Student: The target, a minor tail protein, ends in a tryptophan. How does the starting nanobody meet that residue?

Target sequence: MTVTVTVIVLEEGVRRELEFTGIMSNGVEFNPKTGTLTLWEEKGKLLNSRWVVPFVSHYNVTDELQW

Starting nanobody: AVQLQASGGGFVQPGGSLRLSCAASGFTSERSIMGWFRQAPGKEREFVSSIDWSSGSTNYADSVKGRFTISRDNSKNTVYLQMNSLRAEDTATYYCAKKVIYSPRFSVRYWGQGTQVTVSS

A model of the two together, with the target as the first chain:
Amino acid sequence: MTVTVTVIVLEEGVRRELEFTGIMSNGVEFNPKTGTLTLWEEKGKLLNSRWVVPFVSHYNVTDELQW
Amino acid sequence: AVQLQASGGGFVQPGGSLRLSCAASGFTSERSIMGWFRQAPGKEREFVSSIDWSSGSTNYADSVKGRFTISRDNSKNTVYLQMNSLRAEDTATYYCAKKVIYSPRFSVRYWGQGTQVTVSS
Repeated sequence: MTVTVTVIVLEEGVRRELEFTGIMSNGVEFNPKTGTLTLWEEKGKLLNSRWVVPFVSHYNVTDELQW
Repeated sequence: AVQLQASGGGFVQPGGSLRLSCAASGFTSERSIMGWFRQAPGKEREFVSSIDWSSGSTNYADSVKGRFTISRDNSKNTVYLQMNSLRAEDTATYYCAKKVIYSPRFSVRYWGQGTQVTVSS
């Protein structure tokens, strides 16, 4: 099962809203010390395929696409 | 950075019409979707309408189908929302949004400042 992760990043006062699809439901890893979110794609840990997102202010995980 | 400027809001009687405009500046891409959301006081922001920039395909929330029409002008990087048969429940701050699709699994959404639409007798 994959999830969609919406991520709010705040870098130098600029807010951006990012959307990642095809993320493993158990592949969302946040490091509060660095503000970095790691998002593993489906089969990503097996294939070492992931997104690394810095400056994360907030994120939300859902099982449906939002537009 | 993408910037969105929304305009065209106002005060109108029930049954009236308004046309919203949203001009995009900065990075532009045909791999994008532009559209409108709205938020009434005390409510969550909700989807209104969208248009796929490359194909021209449109979508509408059920609550606005048949009354609202989204269109675009590629030469001006502008999207329009024609709002007809307006009702009190359409009263909200309307936000323009653009979603730039960088890959099948990654996109970025940009928001404009809201424009107020007030429908009251």

Tutor: With each chain numbered sequentially, that is target Trp67, and binder Ile33, Phe37, Phe47, Ser50, Ala97, Lys99 and Arg109 surround it. The binder's CDR3 loop also pairs backbone to backbone with target Glu17, Glu19 and Thr21. All structures and binding changes here are computed by a prediction model, not measured.

Student: What does the binder mutation Lys99→Ile do?

Tutor: Predicted binding is greatly reduced. This CDR3 lysine forms a salt bridge with target Glu19 and lies against Trp67. The mutant cannot be placed reliably, perhaps because isoleucine has no charge to offer the glutamate. The starting design remains the baseline.

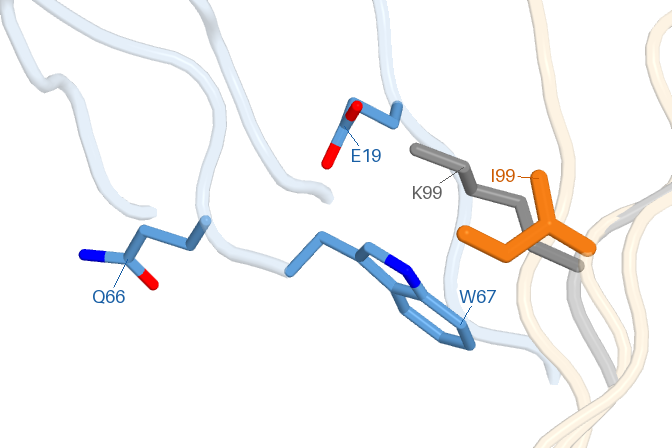
Lys99→Ile near target Glu19, Gln66 and Trp67, with the old side chain gray, the new one orange and target residues blue. Here and below, any dashes link polar atoms that lie close in one sampled model; the description keeps to bonds found in a majority of the models.

Student: And Ile33→Gln, in CDR1?

Tutor: That mutant is expected to be a weaker binder. Isoleucine touches target Trp67, whereas glutamine leaves the binding mode uncertain. A polar amide probably suits the indole ring less well than a hydrocarbon does.

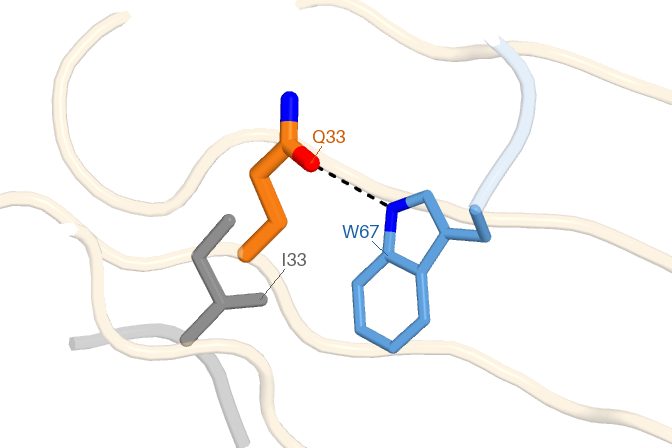
Ile33→Gln beside target Trp67.

Student: What about Ser103→Met, in CDR3?

Tutor: It is predicted to boost binding and becomes the baseline. Serine only grazes target Trp51, while methionine rests against it, plausibly burying more nonpolar surface. Binder Arg109 also gains contact with target Glu17 and a hydrogen bond to Trp67's backbone, though binder Pro104 loses its bond to target Thr21.

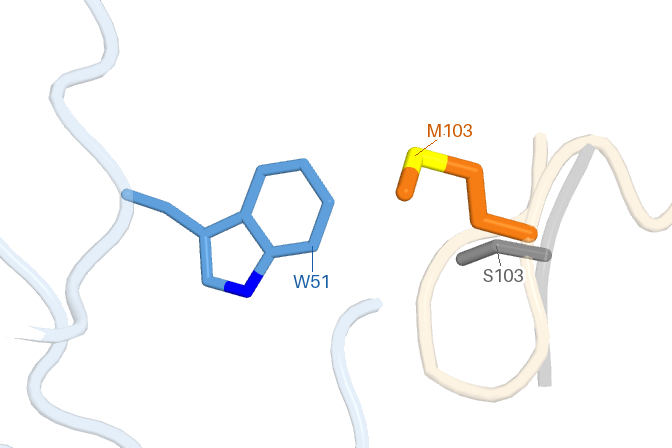
Ser103→Met beside target Trp51.

Student: How does Gly35→Asp fare?

Tutor: It is far inferior by the score. This CDR1 glycine sits just within reach of target Trp67, and the mutant has no dependable fit. There may be no room for a side chain, especially a charged one.

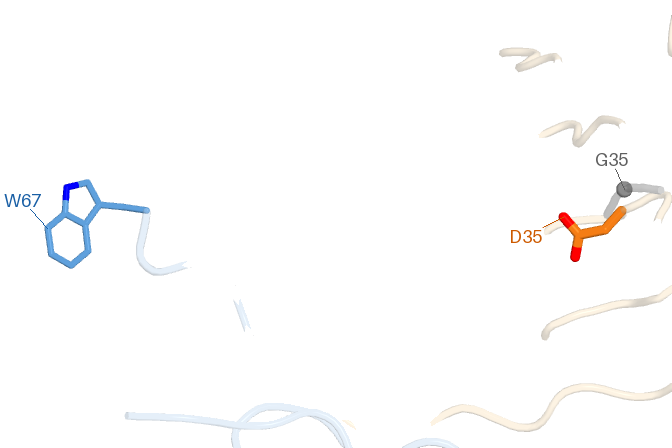
Gly35→Asp near target Trp67.

Student: What happens with Arg109→Asn?

Tutor: Predicted binding drops sharply. The CDR3 arginine lies against target Glu17 and Trp67 and hydrogen-bonds to both backbones. Asparagine yields no trustworthy complex, possibly because it is too short and polar to replace that packing.

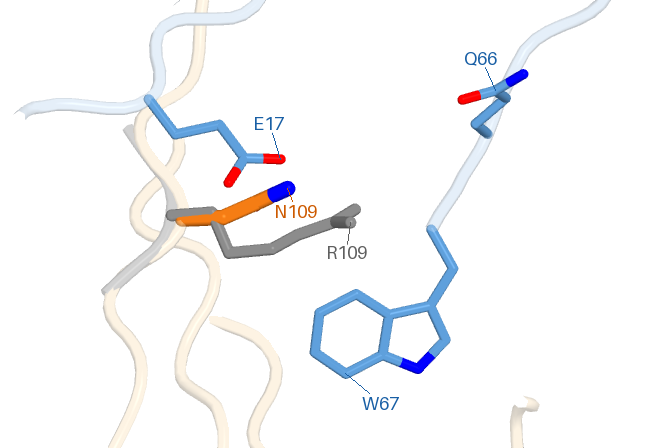
Arg109→Asn laid onto the earlier design's pose, with target Glu17, Gln66 and Trp67.

Student: And Phe106→Pro?

Tutor: A much weaker binder is expected. This CDR3 phenylalanine nestles among target Leu18, Phe20 and Trp51. The mutant's placement is unresolved, but proline presumably leaves that hydrophobic patch uncovered and may distort the paired backbone.

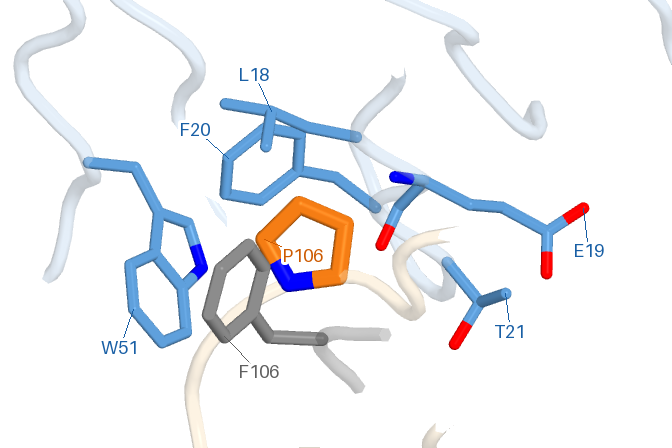
Phe106→Pro overlaid on the earlier pose, with target Leu18, Phe20 and Trp51.

Student: What does Arg109→Ile give?

Tutor: Predicted binding is improved, and the mutation joins Met103 in the baseline. Isoleucine keeps the backbone pairing with target Glu17 and touches Glu17, Glu19 and Trp67. Arginine's bond to the Trp67 backbone goes, but binder Ser50 and Asn59 now bond there, and binder Phe47 reaches target Gln66. Binder Ser50 and Ser107 lose bonds to the side chains of target Trp67 and Glu19, respectively. Taken with asparagine, this suggests that nonpolar bulk matters more here than charge.

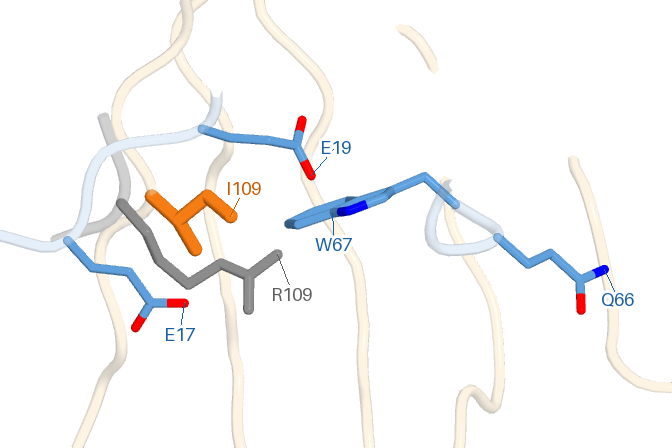
Arg109→Ile among target Glu17, Glu19, Gln66 and Trp67.

Student: How about Ile33→Val?

Tutor: Predicted binding is essentially unchanged, so the baseline keeps isoleucine. Valine still touches target Trp67, and being one carbon smaller apparently costs little.

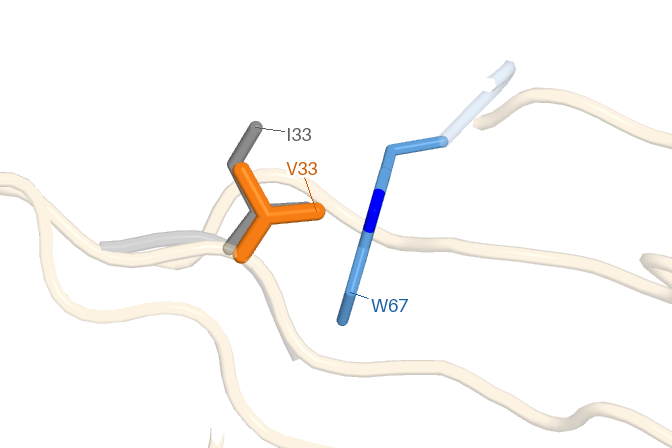
Ile33→Val beside target Trp67.

Student: And Pro104→Glu, in CDR3?

Tutor: It is predicted to diminish binding severely, with no reliable arrangement for the complex. Proline only brushes target Thr21, so the contacts don't explain this. Its rigidity may shape the loop, or the acidic site may repel glutamate.

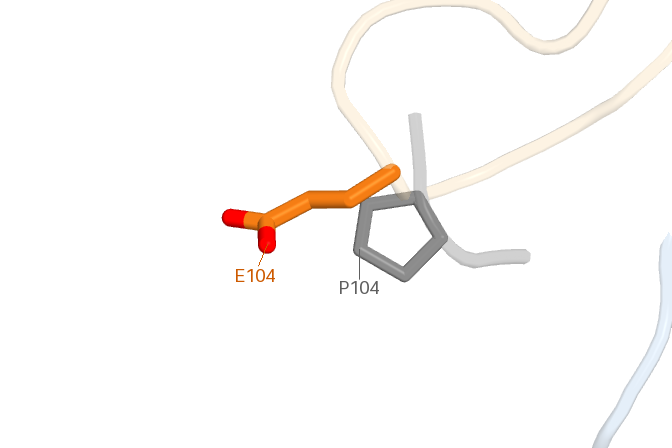
Pro104→Glu overlaid on the earlier pose, with no target residue close enough to draw.

Student: What comes of Arg105→Leu?

Tutor: By the score, it is much inferior. Leucine preserves this CDR3 position's backbone pairing with target Thr21 and touches Glu41, but arginine's salt bridge to Glu41 and its contact with Gly22 disappear. The lost charge pair is the likely cause.

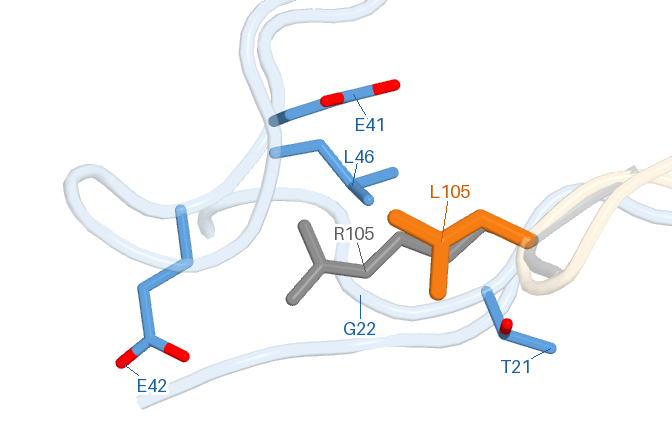
Arg105→Leu near target Thr21, Gly22 and Glu41.

Student: What about Ile33→Leu?

Tutor: This mutant is expected to be a stronger binder and becomes the baseline. Both isomers touch target Trp67, and binder Ile109 loses its contact with that residue, so the contacts offer no clear reason. Leucine's branching may simply fit the ring better.

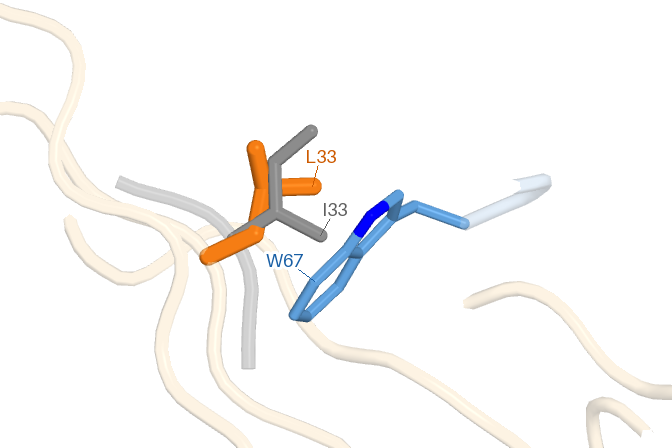
Ile33→Leu beside target Trp67.

Student: And Ala97→Leu, at the base of CDR3?

Tutor: Predicted binding is reduced. Either side chain meets target Trp67, but with leucine, binder Phe37 parts from target Leu65, binder Ser50 loses its bond to the Trp67 backbone, and binder Lys99 loses a salt bridge the baseline makes with target Glu64. The extra bulk probably displaces the target's tail.

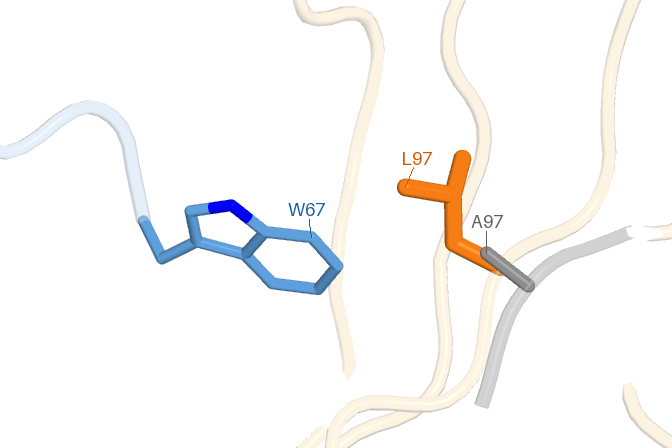
Ala97→Leu next to target Trp67.

Student: How does Ser50→Leu, in CDR2, compare?

Tutor: It is inferior to the baseline by the score. Leucine still touches target Trp67 but lacks serine's hydrogen bond to its backbone, and binder Phe47 loses contact with target Gln66 and Trp67. A small hydroxyl side chain seems better suited to this pocket wall.

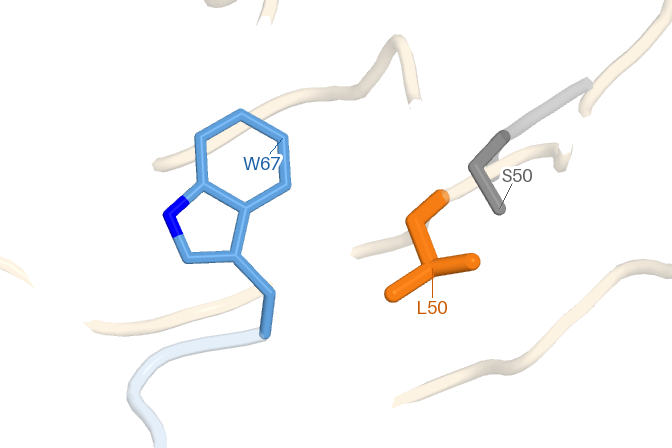
Ser50→Leu next to target Trp67.

Student: What does Ser107→Gly do?

Tutor: It is predicted to diminish binding greatly. This CDR3 serine pairs with target Glu19 through the backbone. Glycine could in principle do likewise, yet no convincing complex emerges, so its flexibility may unsettle the strand.

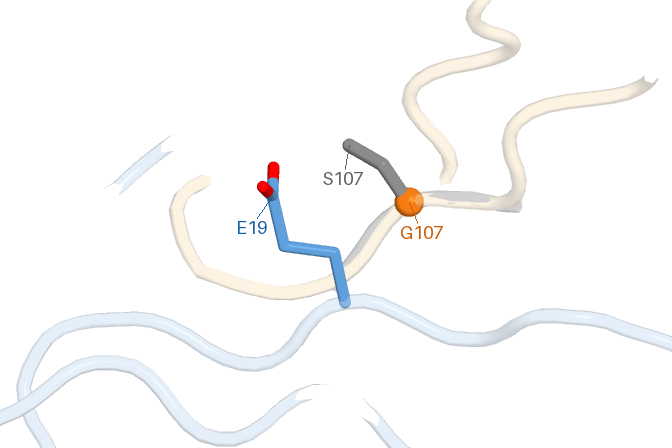
Ser107→Gly overlaid on the earlier pose, with target Glu19.

Student: And Arg105→Tyr?

Tutor: That mutant is expected to bind far more weakly. Tyrosine keeps the interactions with target Thr21 but loses arginine's salt bridge to Glu41 and hydrogen bond to the Glu42 backbone. As with leucine, a neutral side chain appears to be a poor partner for this acidic corner.

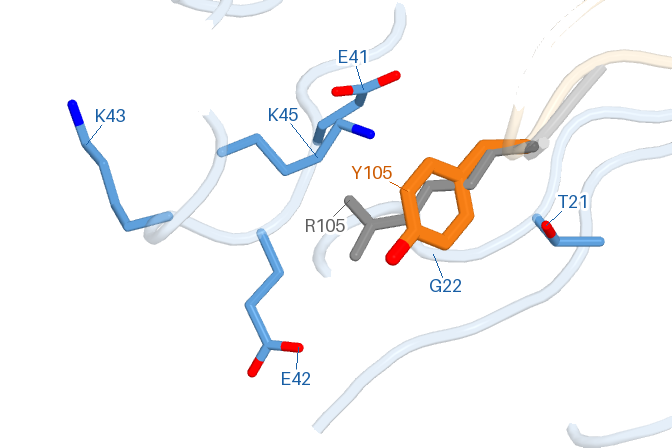
Arg105→Tyr near target Thr21, Glu41 and Glu42.

Student: What happens with Lys99→Val?

Tutor: Predicted binding falls steeply. In the baseline, lysine bridges target Glu19 and Glu64 while flanking Trp67, and with valine the docking is uncertain. This echoes isoleucine, suggesting a need for lysine's reach and charge.

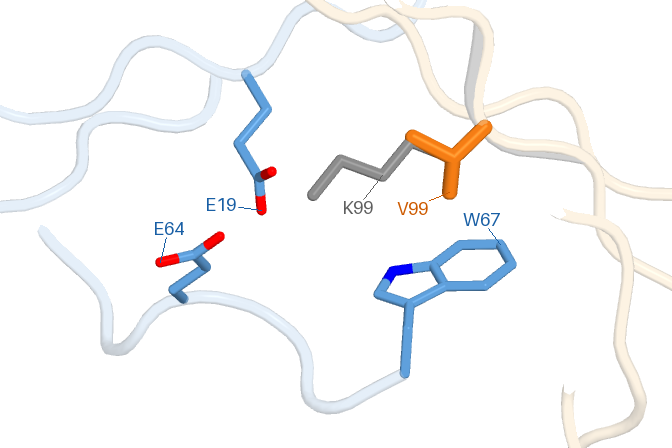
Lys99→Val among target Glu19, Glu64 and Trp67.

Student: How about Ser107→His?

Tutor: Predicted binding stays about level, and serine is retained. Histidine keeps the backbone pairing with target Glu19 and adds a hydrogen bond to it, while binder Arg105 loses its bond to target Glu42. The two effects may cancel.

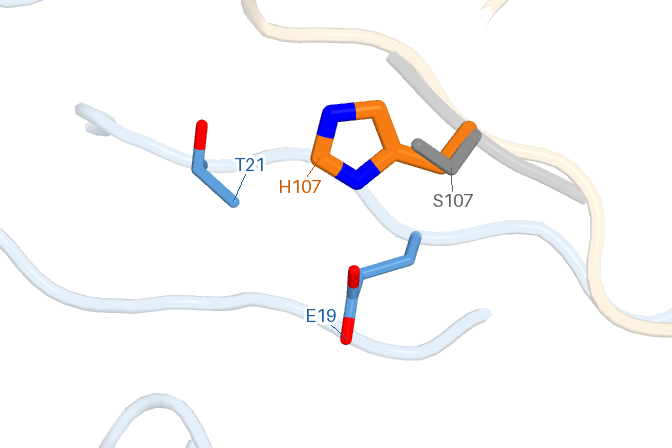
Ser107→His near target Glu19 and Thr21.

Student: And Met103→Trp?

Tutor: A far weaker binder is expected. Methionine rests on target Trp51, but the mutant cannot be positioned with confidence. A rigid indole may be too large where a flexible chain fits.

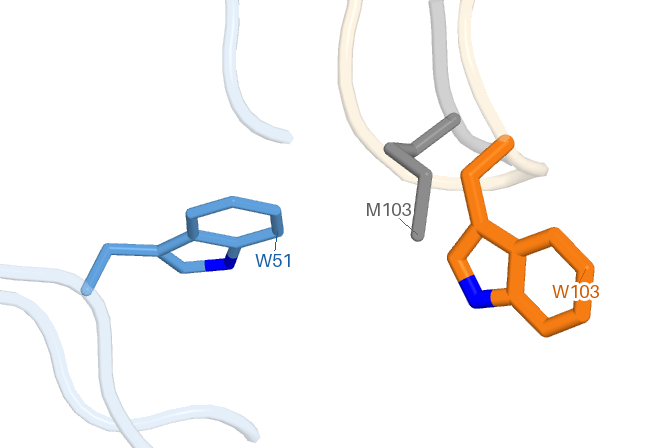
Met103→Trp beside target Trp51.

Student: Which design comes out best overall?

Tutor: The one carrying Ile33→Leu, Ser103→Met and Arg109→Ile. It is far superior to the start by the score, although its modelled interface is only moderately confident.

Its sequence is: AVQLQASGGGFVQPGGSLRLSCAASGFTSERSLMGWFRQAPGKEREFVSSIDWSSGSTNYADSVKGRFTISRDNSKNTVYLQMNSLRAEDTATYYCAKKVIYMPRFSVIYWGQGTQVTVSS

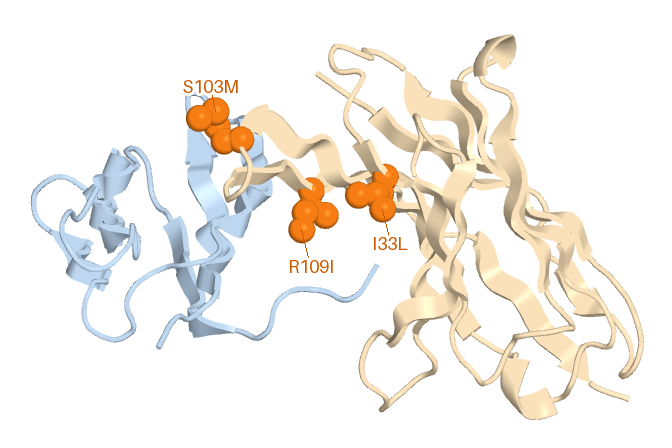
The whole final complex, with the target pale blue, the binder pale orange and side chains that differ from the start as orange spheres.

Student: So what does this target want from a binder?

Tutor: The predictions favor a snug pocket for target Trp67, lined by binder Phe37, Phe47 and an aliphatic residue at 33, with leucine the best of those tried. They favor keeping binder Gly35, Ser50 and Ala97 small, with Ser50 and Asn59 bonding to the tryptophan's backbone.

Along CDR3, they favor backbone pairing through positions 105, 107 and 109, supported by nonpolar side chains: Met103 on target Trp51, Phe106 on the hydrophobic patch, and isoleucine at 109. Positive charge is preferred at binder Lys99, facing target Glu19 and Glu64, and at binder Arg105, facing target Glu41.

They argue against neutralizing either charge, crowding the pocket, putting tryptophan at 103 or placing polar amides at 33 or 109. They also disfavor changes that may reshape CDR3, such as glutamate for Pro104, proline at 106 or glycine at 107.